# Side-chain replacements in a minibinder against a Rieske domain-containing protein

The target was a Rieske domain-containing protein from Actinomycetes.

Target sequence: MKLVQAGRFGVGVYNVDGSLHAIANHCAHEGAPLCAGYVGGANEFDPDAPGRIRQTRVGRIVRCPWHQWEFDITTGVNLADPTKRVRTYDVDVVDGQVILTA

Starting binder sequence: QLYTAEELFTKKQLRKILYFAKGYSNHPDPEARELGEQADALYSIYRRLKGKKLSEKQAERILLNVAAILDLEDEAEKRGLLPPLQ

In silico complex, binder last:
Amino acid sequence: MKLVQAGRFGVGVYNVDGSLHAIANHCAHEGAPLCAGYVGGANEFDPDAPGRIRQTRVGRIVRCPWHQWEFDITTGVNLADPTKRVRTYDVDVVDGQVILTA
Amino acid sequence: QLYTAEELFTKKQLRKILYFAKGYSNHPDPEARELGEQADALYSIYRRLKGKKLSEKQAERILLNVAAILDLEDEAEKRGLLPPLQ
């Protein structure tokens, strides 16, 4: 992840499976620095192994460091409540420079 | 229905979570290291959740994330990757 000086709070740029994705560094809950959070997969009950837990979306989920709201980096959508989102940005690389568009 | 942090984290669970955070964040096994990092993240938010009401959906996510760490305890002990808990 690379933090870029853009917008009011900065923007985190992530490489997710070879594609660049960008989200605002501002949690939808209380405005925490979301991009300082832990990135991993989503823990889910395994439908093929009852009583076991598996991860999905490995490398796609950022967890807010204040209250652990979880967001899919590729969509900006909260895992617990899909009506909650953080702003996403389109990312282009031009002459080795990252260009963000809202 | 709203939940409190005290309903989600027992004192025993918090002790185990802290043990994983300290013991596994630098573990040579990448899978154990990731769960050590997850445990550290959960432990760091406990104080911020204390006294707050949580939605049912958010409480369910936190409970699942706690359960994932505890499920690793059984697997790591089986593989001989854990020092014994005291």
């Amino acid at each position: 992840m690379k933090l870029v000086q853009a917008g009011r709070f900065g923007v985190g740029v992530y490489n997710v499976d070879g594609s660049l994705h960008a989200i605002a560094n501002h949690c939808a809950h209380e405005g925490a620095p979301l991009c300082a959070g832990y990135v991993g997969g989503a823990n889910e009950f395994d439908p093929d192994a009852p009583g076991r837990i598996r991860q999905t979306r490995v490398g796609r989920i950022v967890r807010c460091p204040w209250h652990q709201w979880e967001f899919d980096i590729t969509t900006g959508v909260n895992l617990a409540d899909p009506t909650k989102r953080v702003r996403t940005y389109d990312v282009d690389v031009v002459d080795g420079q990252v260009i963000l568009t809202a | 229905q709203l939940y409190t942090a005290e309903e989600l984290f027992t004192k025993k669970q918090l002790r185990k979570i802290l043990y994983f955070a300290k013991g596994y964040s630098n573990h040579p096994d990448p899978e154990a290291r990731e769960l050590g990092e997850q445990a550290d993240a959960l432990y760091s938010i406990y104080r911020r959740l204390k006294g707050k009401k949580l939605s049912e959906k958010q409480a369910e996510r936190i409970l699942l994330n706690v359960a994932a760490i505890l499920d690793l305890e059984d697997e790591a002990e089986k593989r001989g990757l854990l020092p014994p808990l005291q």

All structures and effects on binding were computed, not measured, and each outcome reflects how favorable a modelled interface appeared.

## 1. I45R

The replacement I45R, in the binder's second helix, caused a large predicted loss against the starting design, which served as the first reference. Isoleucine had rested against target W66, H67 and Q68, whereas arginine reached only Q68. Hydrogen bonds from binder E34 to target Y38 and from binder N65 to target Q68 also disappeared. The aromatic patch probably suited a compact hydrophobic side chain better than a long, charged one.

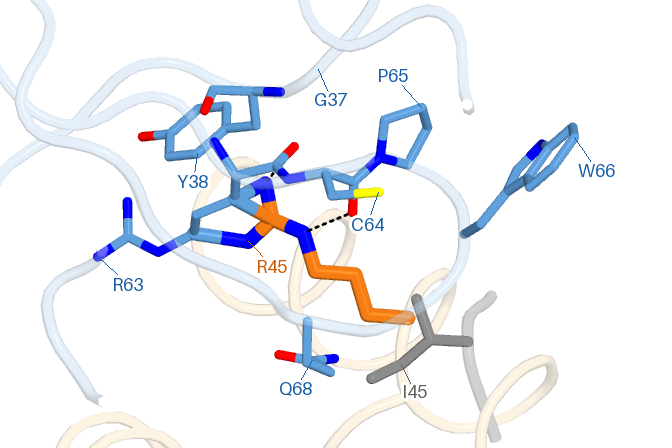
I45R, with the old side chain in gray, the new one in orange, and target residues including Y38, W66 and Q68 in blue. Each close-up shows one of several predicted models, with close polar atoms joined by dashes; the discussion ignores those that don't recur across predictions.

## 2. L49T

Predicted affinity decreased with L49T, one turn further along helix 2. Threonine still touched target H67, as leucine had, but binder I45 lost contact with target W66, and binder K52 with target H67. The shorter, more polar side chain may have supported the surrounding packing less well.

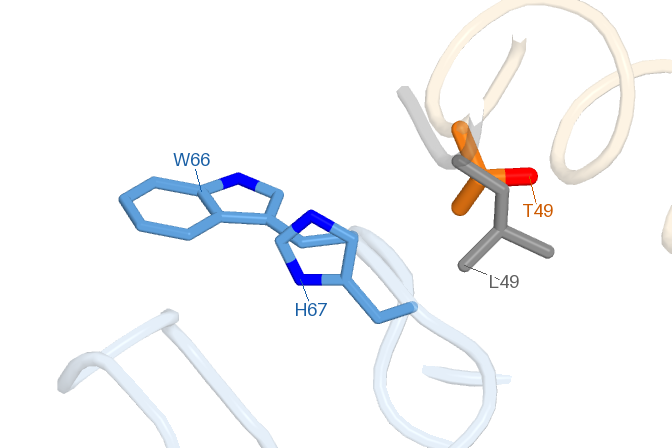
L49T beside target W66 and H67.

## 3. E34W

E34W, earlier in helix 2, was predicted to be tolerated, and the reference stayed the same. Glutamate had lain against target Y38 and hydrogen-bonded to it, while tryptophan found no lasting partner. Binder E37 and I45 also lost some packing, while binder Q58 and N65 gained some against target A80 and Q68, respectively. Either the original contacts mattered little or the new ones compensated.

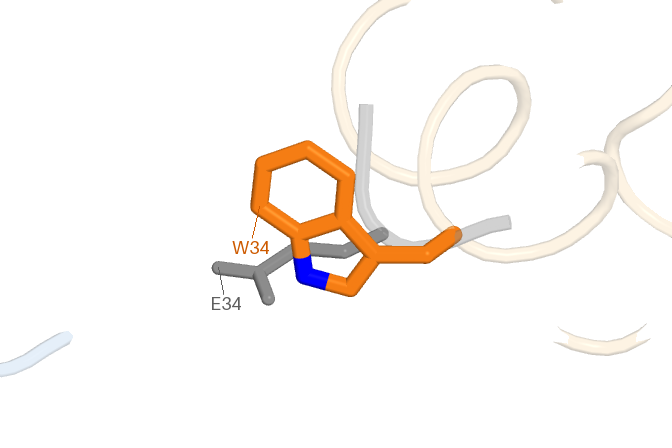
E34W, with the old binder laid onto the new pose and no target residue near enough to draw.

## 4. R61K

In helix 3, R61K left predicted affinity essentially unchanged and was not kept. Arginine had formed a salt bridge with target E70, hydrogen-bonded to the backbone of target N43 and touched target A80. The mutant docked differently, with lysine against target F45. Keeping the charge thus did not preserve the interactions, perhaps because lysine lacks arginine's broad hydrogen-bonding tip.

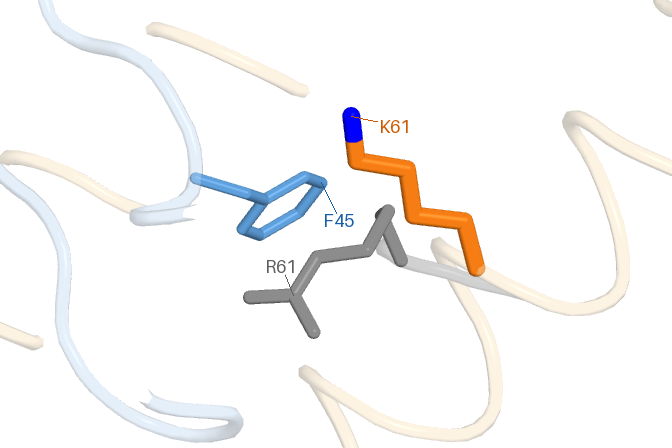
R61K near target F45, with the old binder superimposed on the new pose.

## 5. L82P

A predicted gain came with L82P, in the loop near the binder's C-terminus, and this mutant became the reference. Neither leucine nor proline made a consistent contact with the target, so contacts at this position did not explain the result. Proline restricts backbone motion and might have steadied the tail.

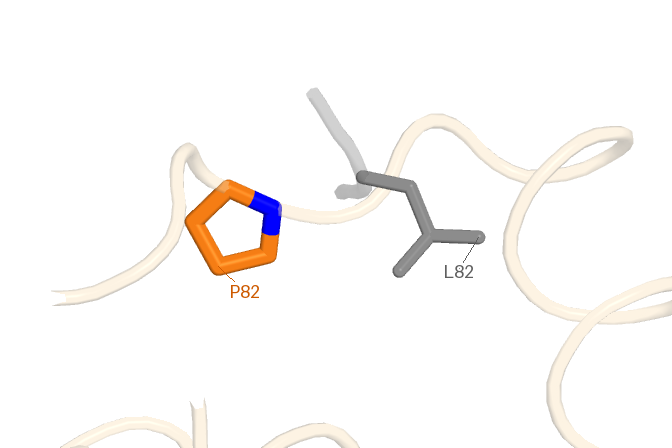
L82P, with the old binder overlaid on the new pose and no target residue within drawing range.

## 6. S25K

The loop replacement S25K was predicted to be neutral and was not carried forward. Serine had no regular partner on the target, and lysine acquired none. The added positive charge presumably lay too far from the interface to matter.

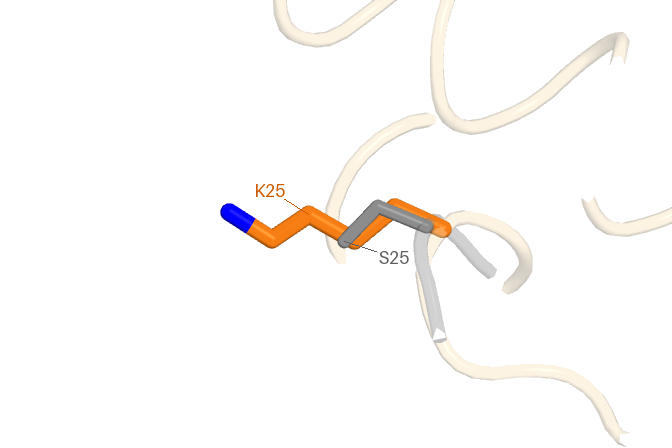
S25K, with no target residue close enough to show.

## 7. L64K

L64K, in helix 3, led to a predicted loss. Leucine had nestled against the target strand formed by N43, E44 and F45. Lysine held no stable contact, and the binder adopted another pose. Burying a charged group means stripping water from it, which probably made lysine a poor substitute on this surface.

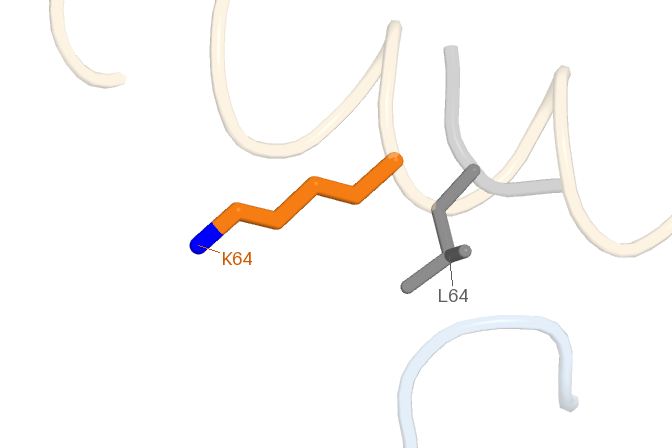
L64K, with the old binder aligned to the new pose and no target residue near enough to appear.

## 8. N65H

At the next position, N65H was predicted to be severely damaging. Asparagine had hydrogen-bonded to target N43, Q68 and E70. In the mutant's altered pose, histidine instead touched target F45 and P50 and bonded to the backbone of target G51. A small amide can donate and accept hydrogen bonds at once, and the bulkier ring apparently could not reproduce its geometry.

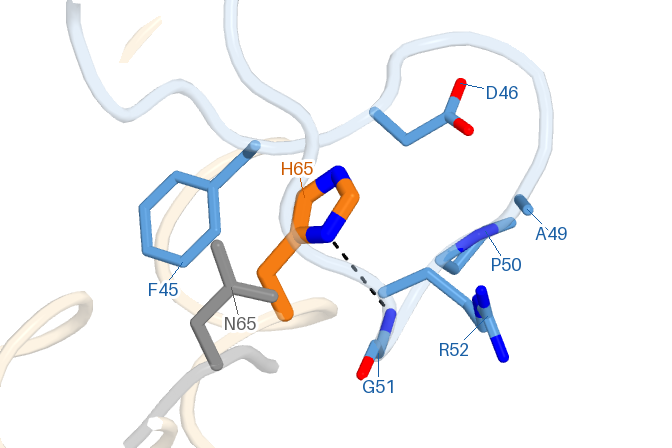
N65H with target residues including F45, P50 and G51, and the old binder laid onto the new pose.

## 9. Q58E

Predicted affinity decreased sharply with Q58E, also in helix 3. Glutamine had hydrogen-bonded to the backbone of target Q68 and leaned on target W69. Glutamate kept neither contact, and the binder shifted pose. Although the two residues are nearly identical in shape, charged glutamate cannot donate a hydrogen bond, which may have been what the target backbone required.

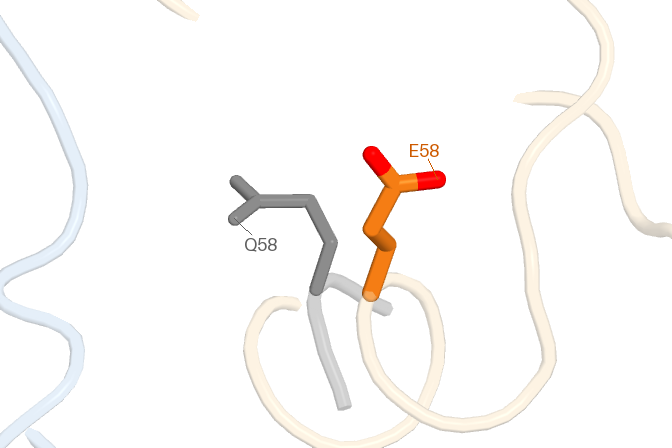
Q58E, with the old binder superimposed on the new pose and no target residue close enough to draw.

## 10. D71A

D71A, further along helix 3, was predicted to be advantageous and joined L82P in the reference. Aspartate had sat against target R52 and I53, forming a salt bridge with the former and a hydrogen bond to the backbone of the latter. Alanine retained none of this. Binder A41 also lost contact with target Y38, and binder A68 with target N43, while binder R61 approached the like-charged target R63.

These changes did not account for the predicted gain. One possibility is that partly burying the aspartate cost more than its interactions returned.

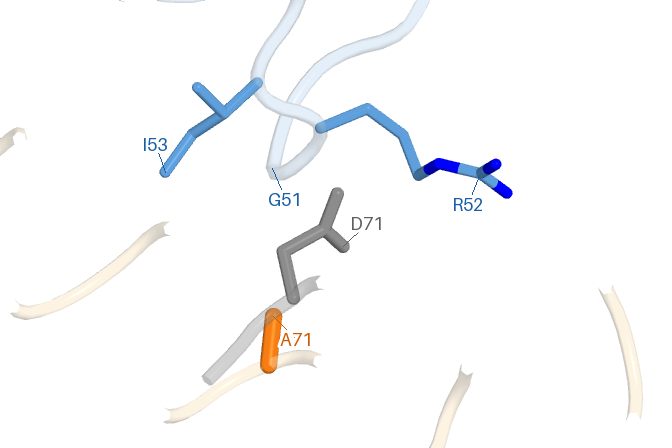
D71A beside target G51, R52 and I53.

## 11. Q38L

The helix 2 replacement Q38L produced a large predicted loss. Glutamine had lain against target Y38 while hydrogen-bonding to target N43. Leucine gave up both and touched only target R63. With no polar tip, it could not supply the hydrogen bond that probably helped position this part of the helix.

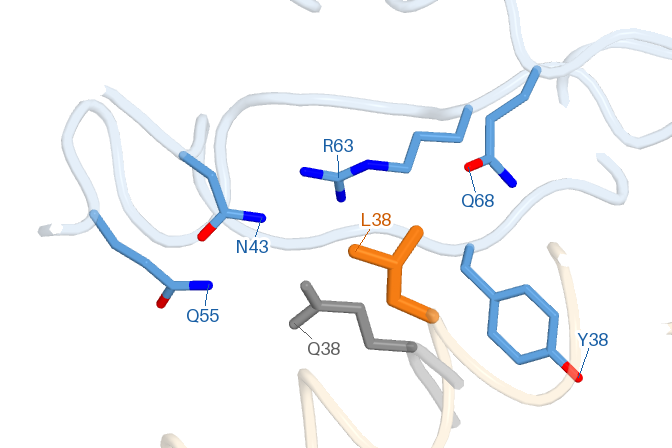
Q38L among target Y38, N43, Q55, R63 and Q68.

## 12. K52G

With K52G, in the loop between helices 2 and 3, predicted affinity decreased steeply. Lysine had formed a salt bridge with target E30 and rested against target H67. Glycine did neither, and a restored contact between binder A68 and target N43 was evidently not enough to compensate. Besides removing the charge pair, glycine may have loosened the loop.

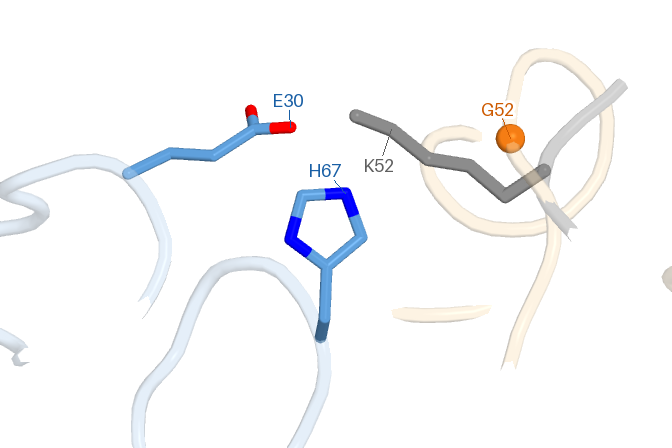
K52G with target E30 and H67.

## 13. L42A

L42A, in helix 2, was predicted to be highly damaging. Leucine had only grazed target Q68, and alanine made no persistent contact, so the direct change seemed too small to explain the outcome. Elsewhere, binder E37 parted from target Y38, and binder E75 lost a salt bridge with target R52. Leucine may have acted mainly within the binder, holding its helices in place.

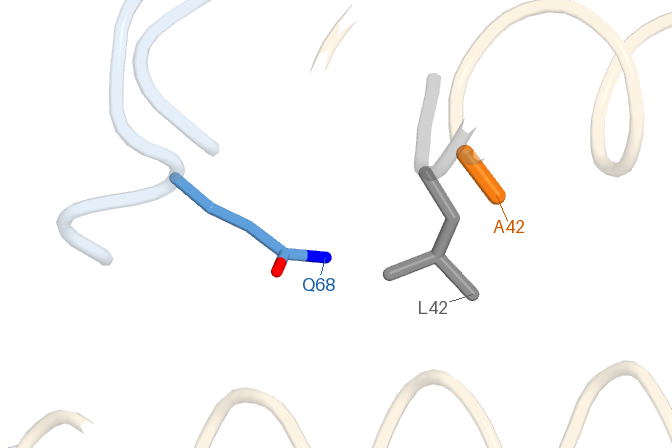
L42A near target Q68.

## 14. A68D

A large predicted loss followed A68D in helix 3. Alanine had been in contact with target I53, but the mutant settled into a different pose in which aspartate merely brushed target G51. A negative charge was probably unwelcome beside the hydrophobic isoleucine.

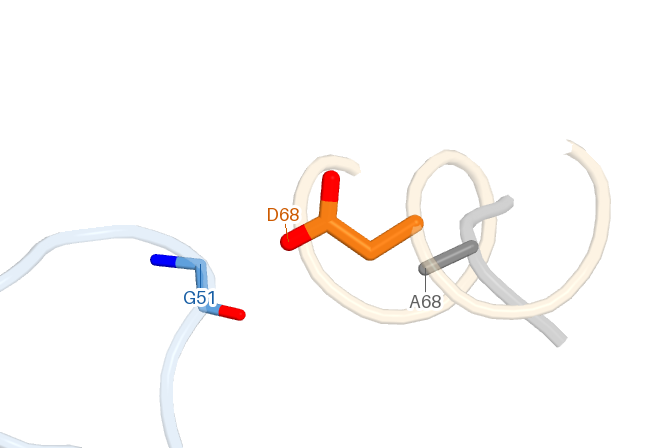
A68D near target G51, with the old binder overlaid on the new pose.

## 15. A68S

At the same position, A68S was predicted to be tolerated, and the reference kept alanine. Serine preserved the contact with target I53 and added a hydrogen bond to target N43. A small, uncharged polar group seemed to fit, although its new bond may only have repaid the cost of removing water from the hydroxyl.

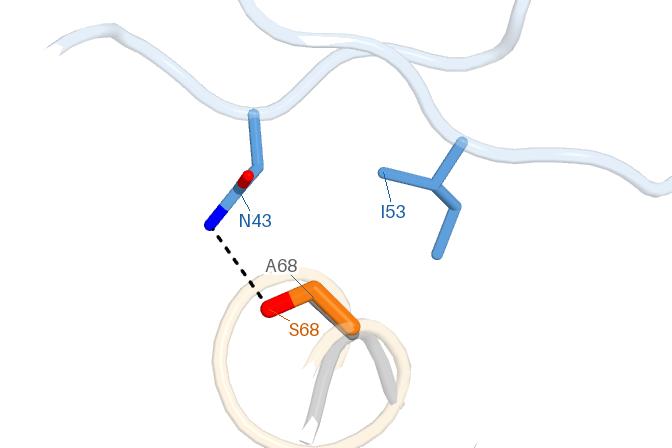
A68S beside target N43 and I53.

## 16. R61P

R61P decreased predicted affinity. Arginine's salt bridge with target E70 and its contacts with target N43 and A80 vanished, and in a changed pose proline made only glancing contact with target F45. Lysine had surrendered the same interactions in an earlier reference without a predicted penalty, so proline's tendency to disrupt a helix, or its short reach, was the likelier cause.

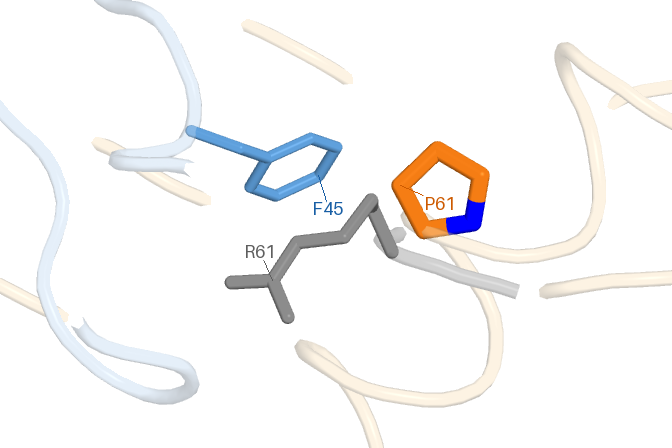
R61P near target F45, with the old binder aligned to the new pose.

## 17. A68V

Predicted affinity increased with A68V, and this mutant became the reference. Valine touched target N43 as well as I53, where alanine had reached only I53. On helix 2, binder Q38 gained packing and a hydrogen bond with target R63, and binder A41 met target Y38 again. Binder R61 no longer lay near the like-charged target R63, though binder E75 lost its salt bridge with target R52. Together with the aspartate and serine mutants, this suggested that the site rewarded a little more nonpolar bulk.

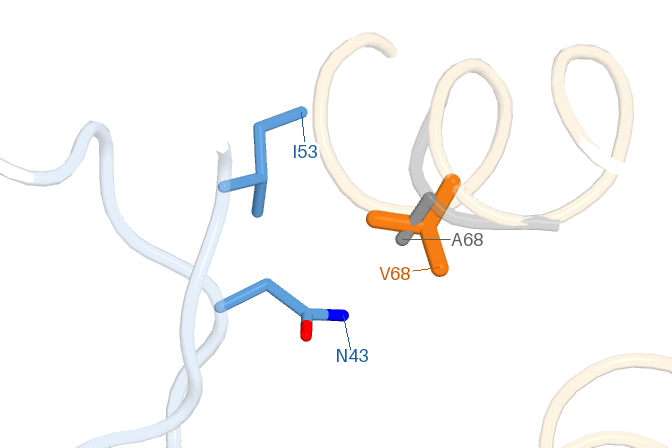
A68V beside target N43 and I53.

## 18. A41W

A41W, in helix 2, brought a large predicted loss. Alanine had touched target Y38, and tryptophan extended that contact to target G37 and P65. However, binder E34 lost its hydrogen bond to target Y38, binder E37 left the same residue, and binder Q38 lost its bond to target N43. The large ring probably wedged its neighbors away from their partners.

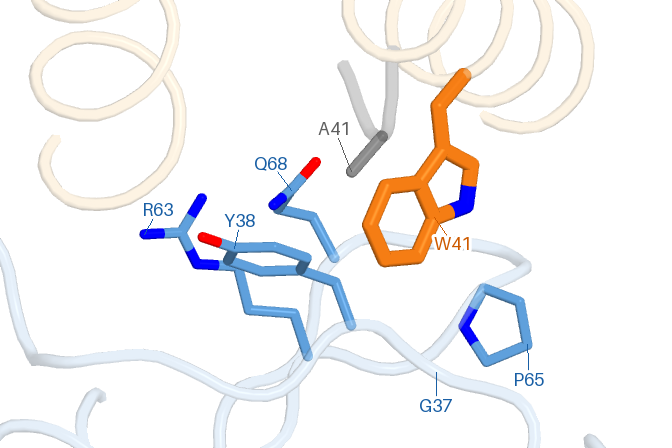
A41W among target G37, Y38, R63, P65 and Q68.

## The final design

The best design combined L82P, D71A and A68V. It showed a large predicted gain over the start, and its interface was modelled with confidence.

Final binder sequence: QLYTAEELFTKKQLRKILYFAKGYSNHPDPEARELGEQADALYSIYRRLKGKKLSEKQAERILLNVAVILALEDEAEKRGLPPPLQ

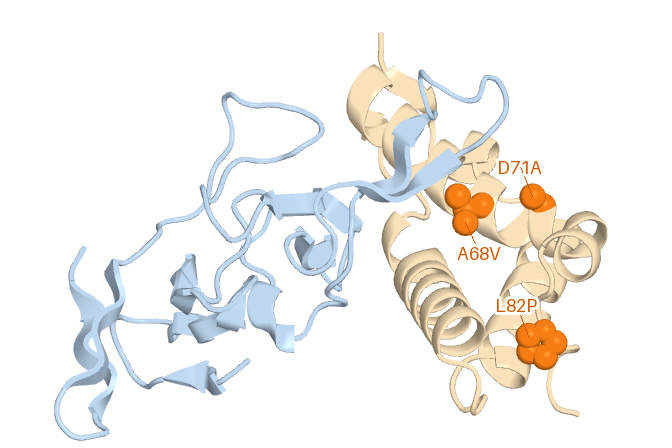
The final complex, with the target in pale blue, the binder in pale orange and the side chains that differ from the start as orange spheres.

## What this target wants from a binder

The predictions favored an interface carried by helices 2 and 3 and the loop between them. Hydrophobic side chains were preferred at binder I45 and L49, facing the target's W66 and H67 patch, and at binder L64 and V68, facing target N43, F45 and I53. Neutral amides were favored at binder Q38, Q58 and N65, which hydrogen-bonded around target N43 and Q68, as was lysine at binder position 52, opposite target E30. Binder position 41 did better small, and position 42 with leucine's bulk.

Salt bridges were not equally valuable in the models: binder position 61 tolerated lysine, albeit in another pose, and position 71 did better as alanine than as aspartate. Proline was favored in the tail at binder position 82, while the replacements at 25 and 34 made little difference.

The predictions argued against introducing charge at binder positions 45, 58, 64 or 68, giving up the amides at 38 or 65, shortening the side chains at 42, 49 or 52, placing proline within helix 3 at 61, and crowding target Y38 with a large ring at binder position 41.